Client: The target is an SHSP domain-containing protein.

Target sequence: MSQANIKIHPLPSGSSEPIKKEVGQLSLDIYQTDKEIVILAPIAGVGKDNINIAITDEVLVIKGTRPLKEQIPEDCYYTKECFWGDFSRSIVLPEEADTQNASASFENNVLEIKIPKKEIERTKIIKIKA

Starting minibinder: SDEEEIERLLRRIEGLVDEYFAYKRERGGVVRDDGMEILVRAFRLASRIRPLDPRLSQELINIFQPLLTEAYDNFQAQNQ

Modelled complex:
């Protein structure tokens, strides 16, 4: 389903209910090891074919859809707390991220993205031999 | 001190946020590479606060998140 972006931007303070279509925000963790940056995102109820990952030099975007298989009338619910529908998350990558070599896996409903760190970050001191 | 460093980082972040909204107003809400760079810098400064005040850093990132999402979607719409 495609929608054109509207030119109205969100107001940073005092914003009321959204002027735009609501998209759920995907929760995730980002951490580093010596050699890589790791993103972990638990994503229940979504097949890997419904998860799209885009990456630039500076920004990684995860988008997907958590489908509710049936249309259920609102008055049939006793409790309705889960988010169903489109979700998204954009994150800013650290400068050391080597985005050209990123990889992703989706197992046990956890999306894992691994991004190696750039070699330039590991400065080698080259001594001039006497 | 940590408090002085946080204040300096916050002032820089506020300046970048003001710059971003001025950028958007001038261009009718259209975000290109240079608008995206403003947000990226603000995010990276918010991350630099984390060793000093992890809670504040996370709050700033949460506030900026919808802006980043909108900017990226706007950028992608132009490149299709």
């Amino acid at each position: 389903m495609s929608q054109a972006n509207i030119k109205i931007h969100p107001l940073p303070s005092g914003s009321s209910e959204p002027i735009k279509k609501e998209v759920g925000q995907l929760s995730l963790d980002i951490y580093q090891t010596d050699k890589e940056i790791v993103i972990l995102a638990p994503i229940a109820g979504v097949g890997k074919d419904n998860i799209n990952i885009a990456i630039t030099d500076e920004v990684l975007v995860i988008k997907g859809t958590r489908p509710l298989k049936e249309q259920i009338p609102e008055d049939c619910y006793y409790t309705k707390e889960c988010f169903w529908g489109d979700f998204s998350r954009s994150i800013v990558l650290p400068e050391e991220a080597d985005t050209q070599n990123a990889s992703a896996s989706f197992e046990n409903n956890v999306l894992e993205i691994k991004i190696p760190k750039k070699e330039i970050e590991r400065t080698k001191i080259i001594k001039i031999k006497a | 001190s940590d408090e002085e460093e946080i204040e300096r980082l916050l002032r820089r972040i506020e300046g970048l946020v003001d710059e971003y909204f001025a950028y958007k107003r001038e261009r009718g809400g259209v975000v290109r590479d240079d608008g995206m760079e403003i947000l990226v810098r603000a995010f990276r400064l918010a991350s630099r606060i984390r060793p000093l005040d992890p809670r504040l850093s996370q709050e700033l990132i949460n506030i900026f998140q919808p802006l980043l999402t909108e900017a990226y979607d706007n950028f992608q719409a132009q490149n299709q």

Consultant: All structures and binding changes here are computed predictions, not measurements.

Client: Is the binder with D73H stronger, weaker or no different?

Consultant: Weaker, by prediction, so the starting design stays. Neither version can be placed reliably on the target, so contacts cannot explain the effect of this helix 3 mutation.

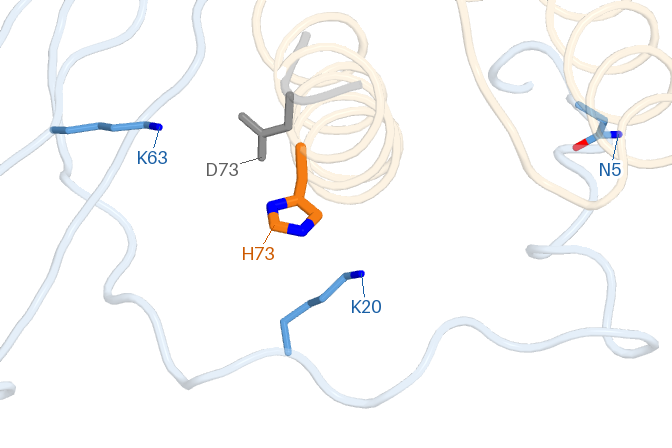
D73H, with the old side chain gray, the new one orange, and target Asn5, Lys20 and Lys63 blue. Each close-up shows one of several predicted models, with close polar atoms joined by dashes; the text counts only contacts that most of the models share.

Client: How does predicted affinity change with K24R/L67Y?

Consultant: It holds about steady, and neither mutation is kept. The binder's new Arg24 in helix 1 and Tyr67 in helix 3 find no consistent partner on the target.

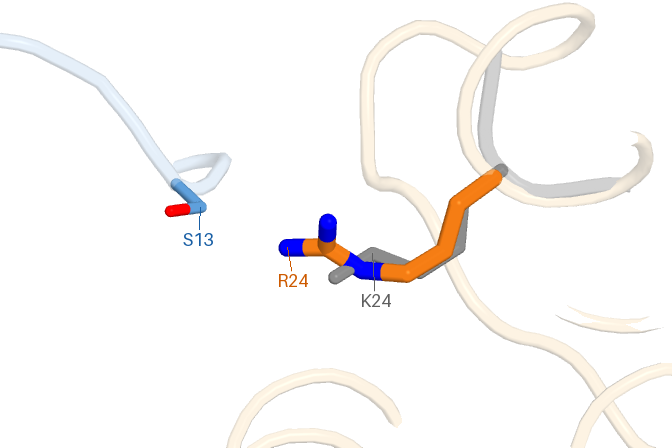
K24R with target Ser13, the old binder overlaid on the new pose.

Client: Is V40H/L68N a better binder than the best design so far?

Consultant: No, it is predicted to be poorer. The mutations put polar groups at hydrophobic positions in helices 2 and 3, but with no dependable pose before or after, the cause is unclear.

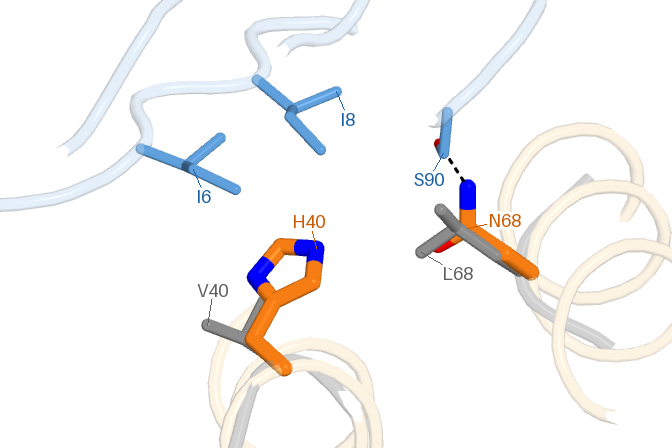
V40H/L68N with target Ile6, Ile8 and Ser90, the old binder overlaid on the new pose.

Client: Is the Q65S variant a weaker or stronger partner?

Consultant: Far stronger in the prediction, and it becomes the best design so far. The binder now has a defined pose, in which its Ser65 in helix 3 rests against target Arg89 and hydrogen-bonds to both that residue and the backbone of target Ser90. The shorter side chain may let the helix sit closer to this strand.

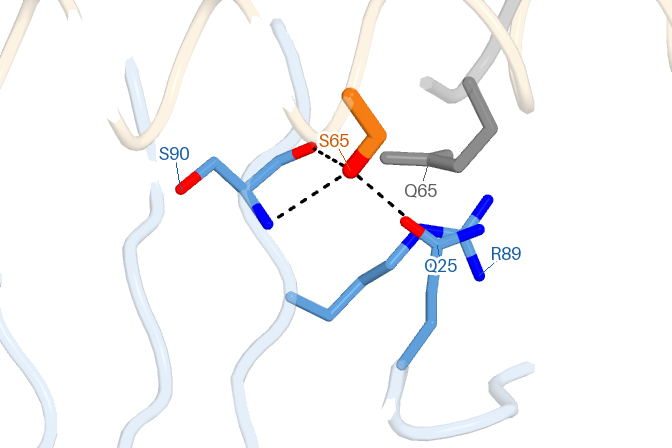
Q65S with target Gln25, Arg89 and Ser90.

Client: Does F43N/D73F leave binding unchanged?

Consultant: No, predicted binding drops sharply. Binder Phe43 in helix 2 lies against target Ile91 and Val92, and binder Asp73 forms a salt bridge with target Lys63. With both replaced, the pose becomes uncertain. Losing the hydrophobic cover, the charge pair or both could be responsible.

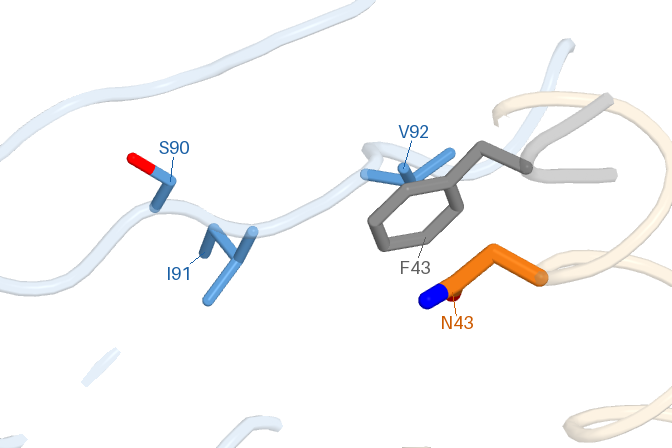
F43N with target Ser90, Ile91 and Val92.

Client: Would you class E14Q/F43Y as stronger, weaker or unchanged?

Consultant: Stronger, as modelled, and both mutations carry forward. In binder helix 1, Glu14 has no lasting contact, whereas Gln14 meets target Ile6 and hydrogen-bonds to the backbone of target Lys7. Binder Tyr43 keeps an aromatic ring on target Ile91 and Val92.

The pose also shifts: binder Ile13, Phe21 and Leu56 gain contacts with target Ile6, Ile8 and Ala4, respectively, while binder Asn62 loses its hydrogen bond to target Arg89. A broader hold on the target's N-terminal segment may explain the gain, though neither mutation can be credited alone.

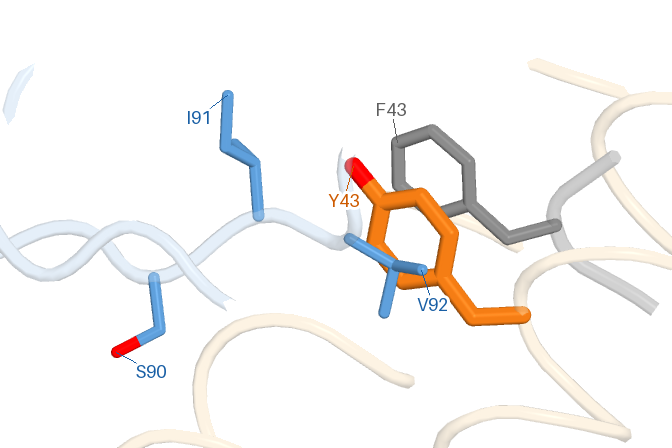
F43Y with target Ser90, Ile91 and Val92.

Client: Describe the change in predicted affinity with L10E/F75I.

Consultant: It rises, and both mutations are kept. In binder helix 1, Leu10's packing against target Ile6 gives way to a hydrogen bond from Glu10 to the backbone of target Asn5, a natural role for a carboxylate. Binder position 75 in helix 3 has no persistent contact either way.

Elsewhere, binder Glu59 gains a hydrogen bond to the backbone of target Ala4, binder Tyr72 reaches target Ala54, and binder Leu68 leaves target Val59. The added backbone bonds plausibly help, but the two mutations' effects cannot be separated.

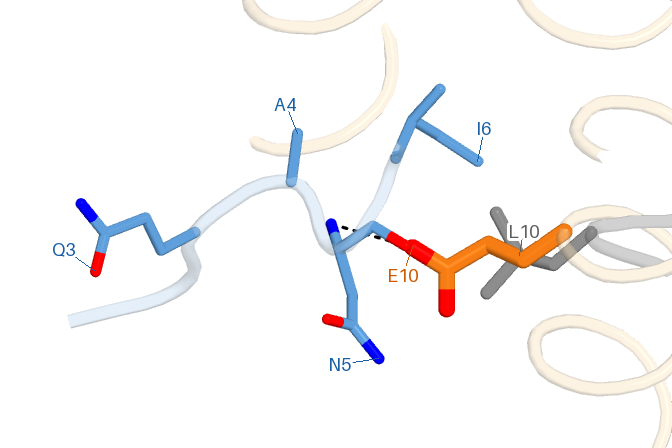
L10E with target Gln3, Ala4, Asn5 and Ile6.

Client: Does D73L improve on the best design so far?

Consultant: No, it is expected to bind less well. Binder Leu73 only grazes target Lys63 and cannot replace aspartate's salt bridge, which probably explains the decline. Binder Arg25 also loses contact with target Pro12.

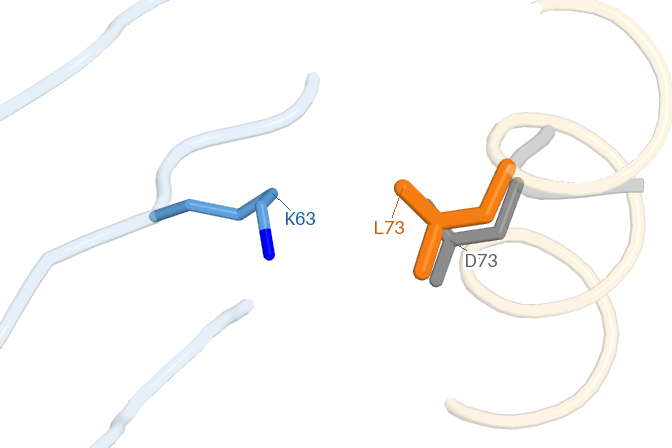
D73L with target Lys63.

Client: Does R44F/L68N make a weaker or stronger partner?

Consultant: A far weaker one, the prediction suggests. Binder Arg44 in helix 2 forms salt bridges with target Glu58 and Glu95, lies against target Val92 and hydrogen-bonds to the backbone of target Leu93. Binder Leu68 covers target Ser90, Ile91 and Val92. The variant has no settled pose, perhaps because phenylalanine lacks the charge and asparagine the hydrophobic surface.

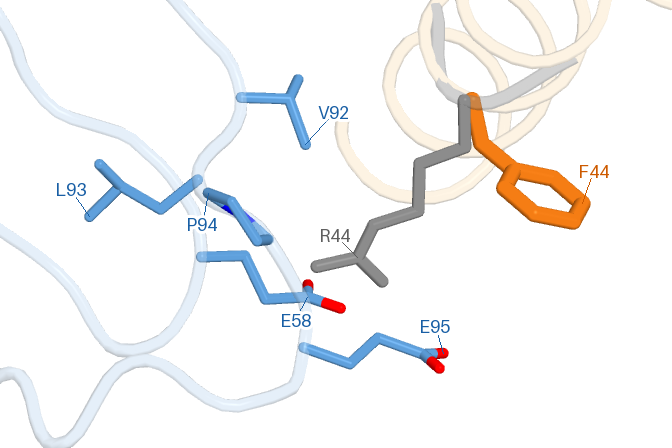
R44F overlaid on the earlier design's pose, with target Glu58, Val92, Leu93 and Glu95.

Client: Does binding stay the same with R55E?

Consultant: Yes, predicted binding is essentially unchanged, and the mutation is not kept. Binder Arg55 in helix 3 only brushes target Ser2, and Glu55 holds no regular contact, so the charge reversal seems to have little to disturb.

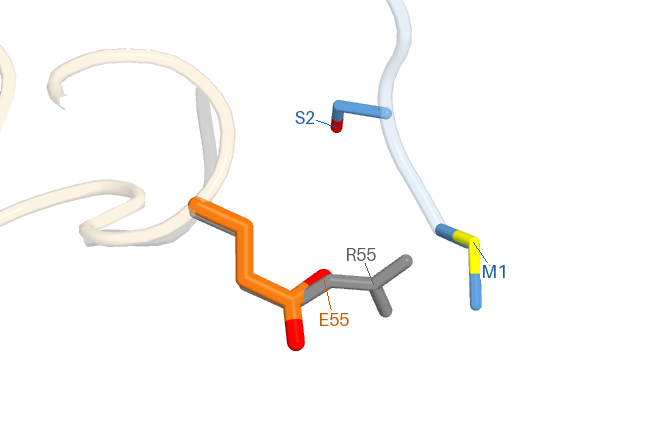
R55E with target Met1 and Ser2.

Client: Where does D53N/L68A belong: stronger, weaker or no change?

Consultant: Weaker, by a large predicted margin. Binder Asp53, in a loop, hydrogen-bonds to target Ser2, and Asn53 does not. Binder Ala68 scarcely reaches target Ser90, where leucine spans Ser90 through Val92. Alanine is probably too small to cover that strand, though the lost hydrogen bond may also matter.

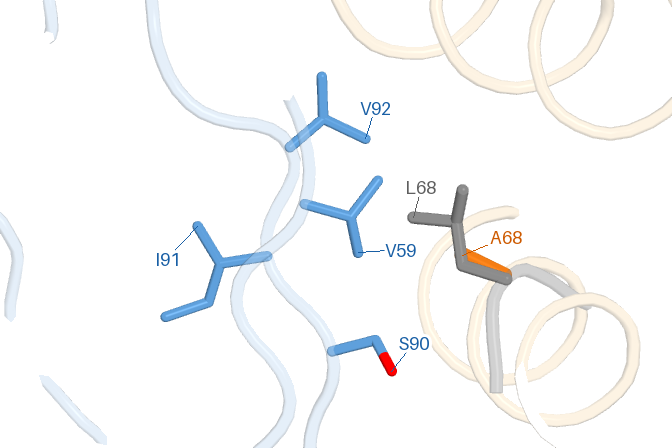
L68A with target Val59, Ser90, Ile91 and Val92.

Client: What happens to predicted affinity with R44Y?

Consultant: It falls steeply. Binder Tyr44 keeps none of arginine's contacts, including the salt bridges to target Glu58 and Glu95. Binder Phe21 picks up target Pro10, while binder Arg25 loses target Pro12. This single mutation isolates position 44 and suggests that the acidic patch needs a positive partner, which an aromatic ring cannot supply.

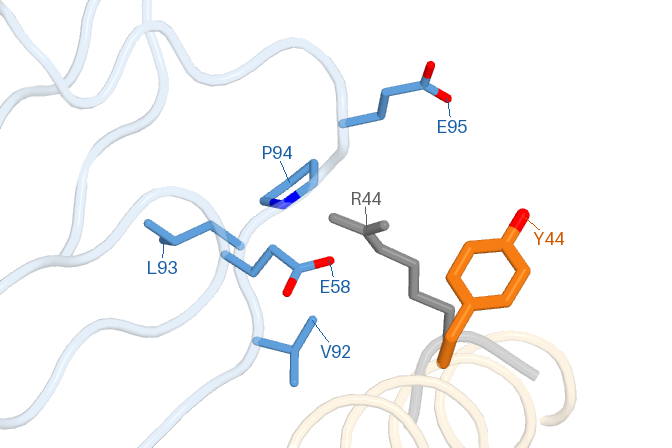
R44Y with target Glu58, Val92, Leu93 and Glu95.

Client: Is the E10N/L68Q version better than the best design so far?

Consultant: No, it is computed to be much poorer. Binder Asn10 loses the backbone bond to target Asn5 and only skims target Ile6. Binder Gln68 trades leucine's packing for a hydrogen bond to target Ser90, while binder Thr69 loses its own bond to that serine. A polar contact seems a poor substitute for hydrophobic cover, but either mutation could contribute.

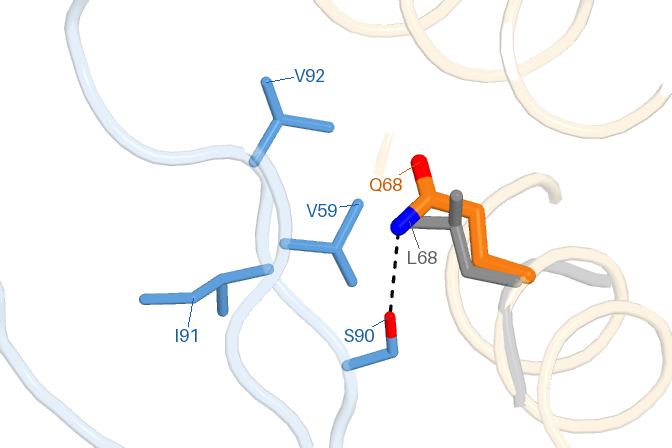
L68Q with target Val59, Ser90, Ile91 and Val92.

Client: Is E59I/D73Q a weaker or stronger partner for the target?

Consultant: Much weaker, as modelled. Binder Glu59 in helix 3 lies along target Gln3 and Ala4 and bonds to the latter's backbone, whereas Ile59 hardly meets Ala4. Neutral Gln73 on the binder gives up the salt bridge to target Lys63. Binder Leu60 and Tyr72 also lose target Ala4 and Ala54, respectively, so the cost may be spread over both sites.

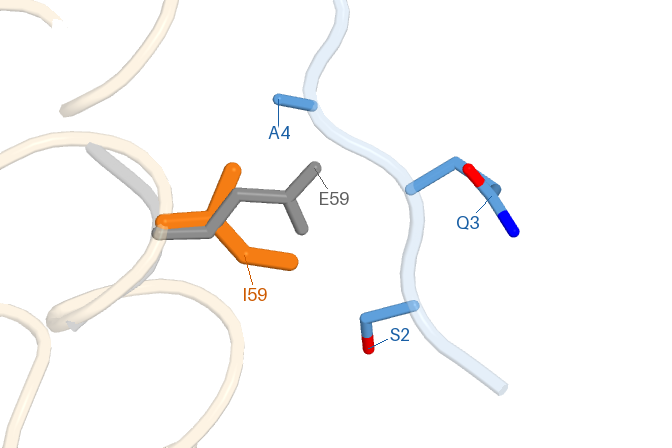
E59I with target Ser2, Gln3 and Ala4.

Client: Does R25T leave binding unchanged?

Consultant: Yes, it is predicted to be about the same, so Arg25 stays in binder helix 1. Threonine gives up the contact with target Pro12, which suggests that losing this contact does not account for the declines with D73L and R44Y.

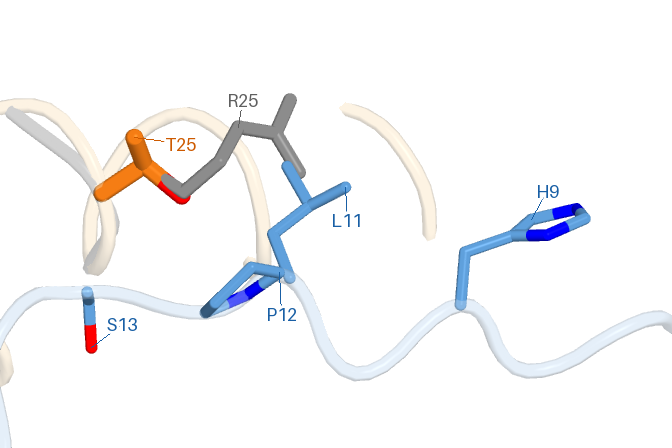
R25T with target His9, Leu11, Pro12 and Ser13.

Client: Sort E59F/S65Q as stronger, weaker or unchanged.

Consultant: Weaker, by prediction. Binder Phe59 still touches target Ala4, but its ring cannot keep the backbone hydrogen bond. Binder Gln65 bonds to target Gln25 and Arg89 but loses serine's bond to the backbone of target Ser90. Binder Arg25 again leaves target Pro12. The lost backbone bonds are a likely cause, with each mutation's share unresolved.

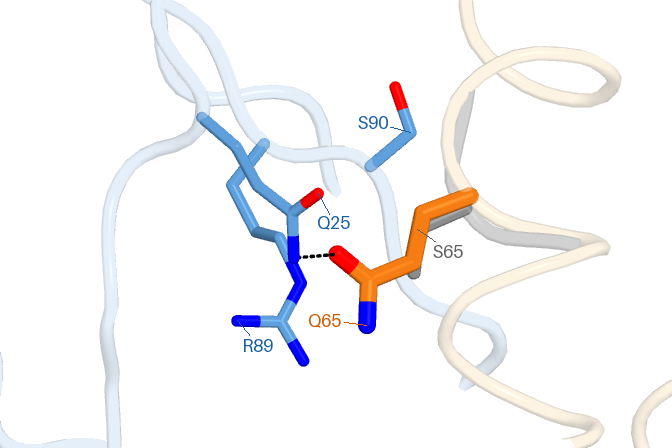
S65Q with target Gln25, Arg89 and Ser90.

Client: Which design ranks best overall?

Consultant: The one carrying L10E/E14Q/F43Y/Q65S/F75I. It has a confidently modelled interface and is predicted to bind far better than the start.

Its sequence: SDEEEIERLERRIQGLVDEYFAYKRERGGVVRDDGMEILVRAYRLASRIRPLDPRLSQELINIFSPLLTEAYDNIQAQNQ

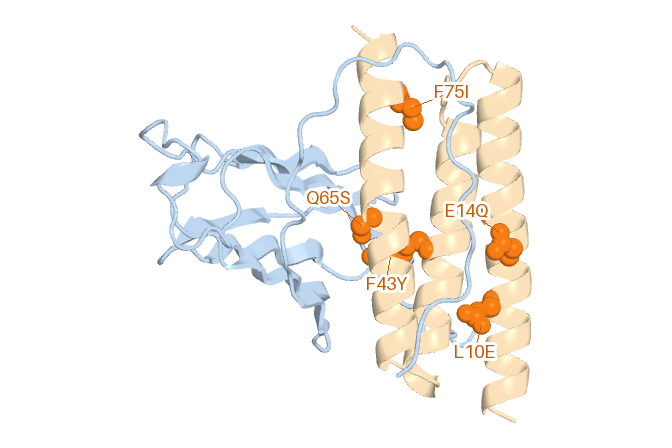
The whole complex, with the target pale blue, the binder pale orange and the side chains that differ from the start as orange spheres.

Client: What does this target want from a binder?

Consultant: The predictions favor covering the target strand from Arg89 to Val92. On the binder, that means a small hydrogen-bonding Ser65, a hydrophobic Leu68 and an aromatic ring at 43. They also favor complementary charges: binder Arg44 for target Glu58 and Glu95, and binder Asp73 for target Lys63. Single mutations support the choices at 44, 65 and 73, while those at 43 and 68 rest on paired changes.

Along the target's N-terminal segment, the favored design bonds to the backbone through binder Glu10, Gln14 and Glu59, again judged from paired changes. Binder Ile13, Val17, Phe21, Leu56, Leu60 and Ile63 add hydrophobic packing around target Ala4, Ile6 and Ile8.

Binder positions 25 and 55 appear tolerant. The predictions argue against an aromatic residue at 44, glutamine at 65 or losing the negative charge at 73, and, less certainly, against a small or polar residue at 68, asparagine at 43 or a hydrophobic residue at 59.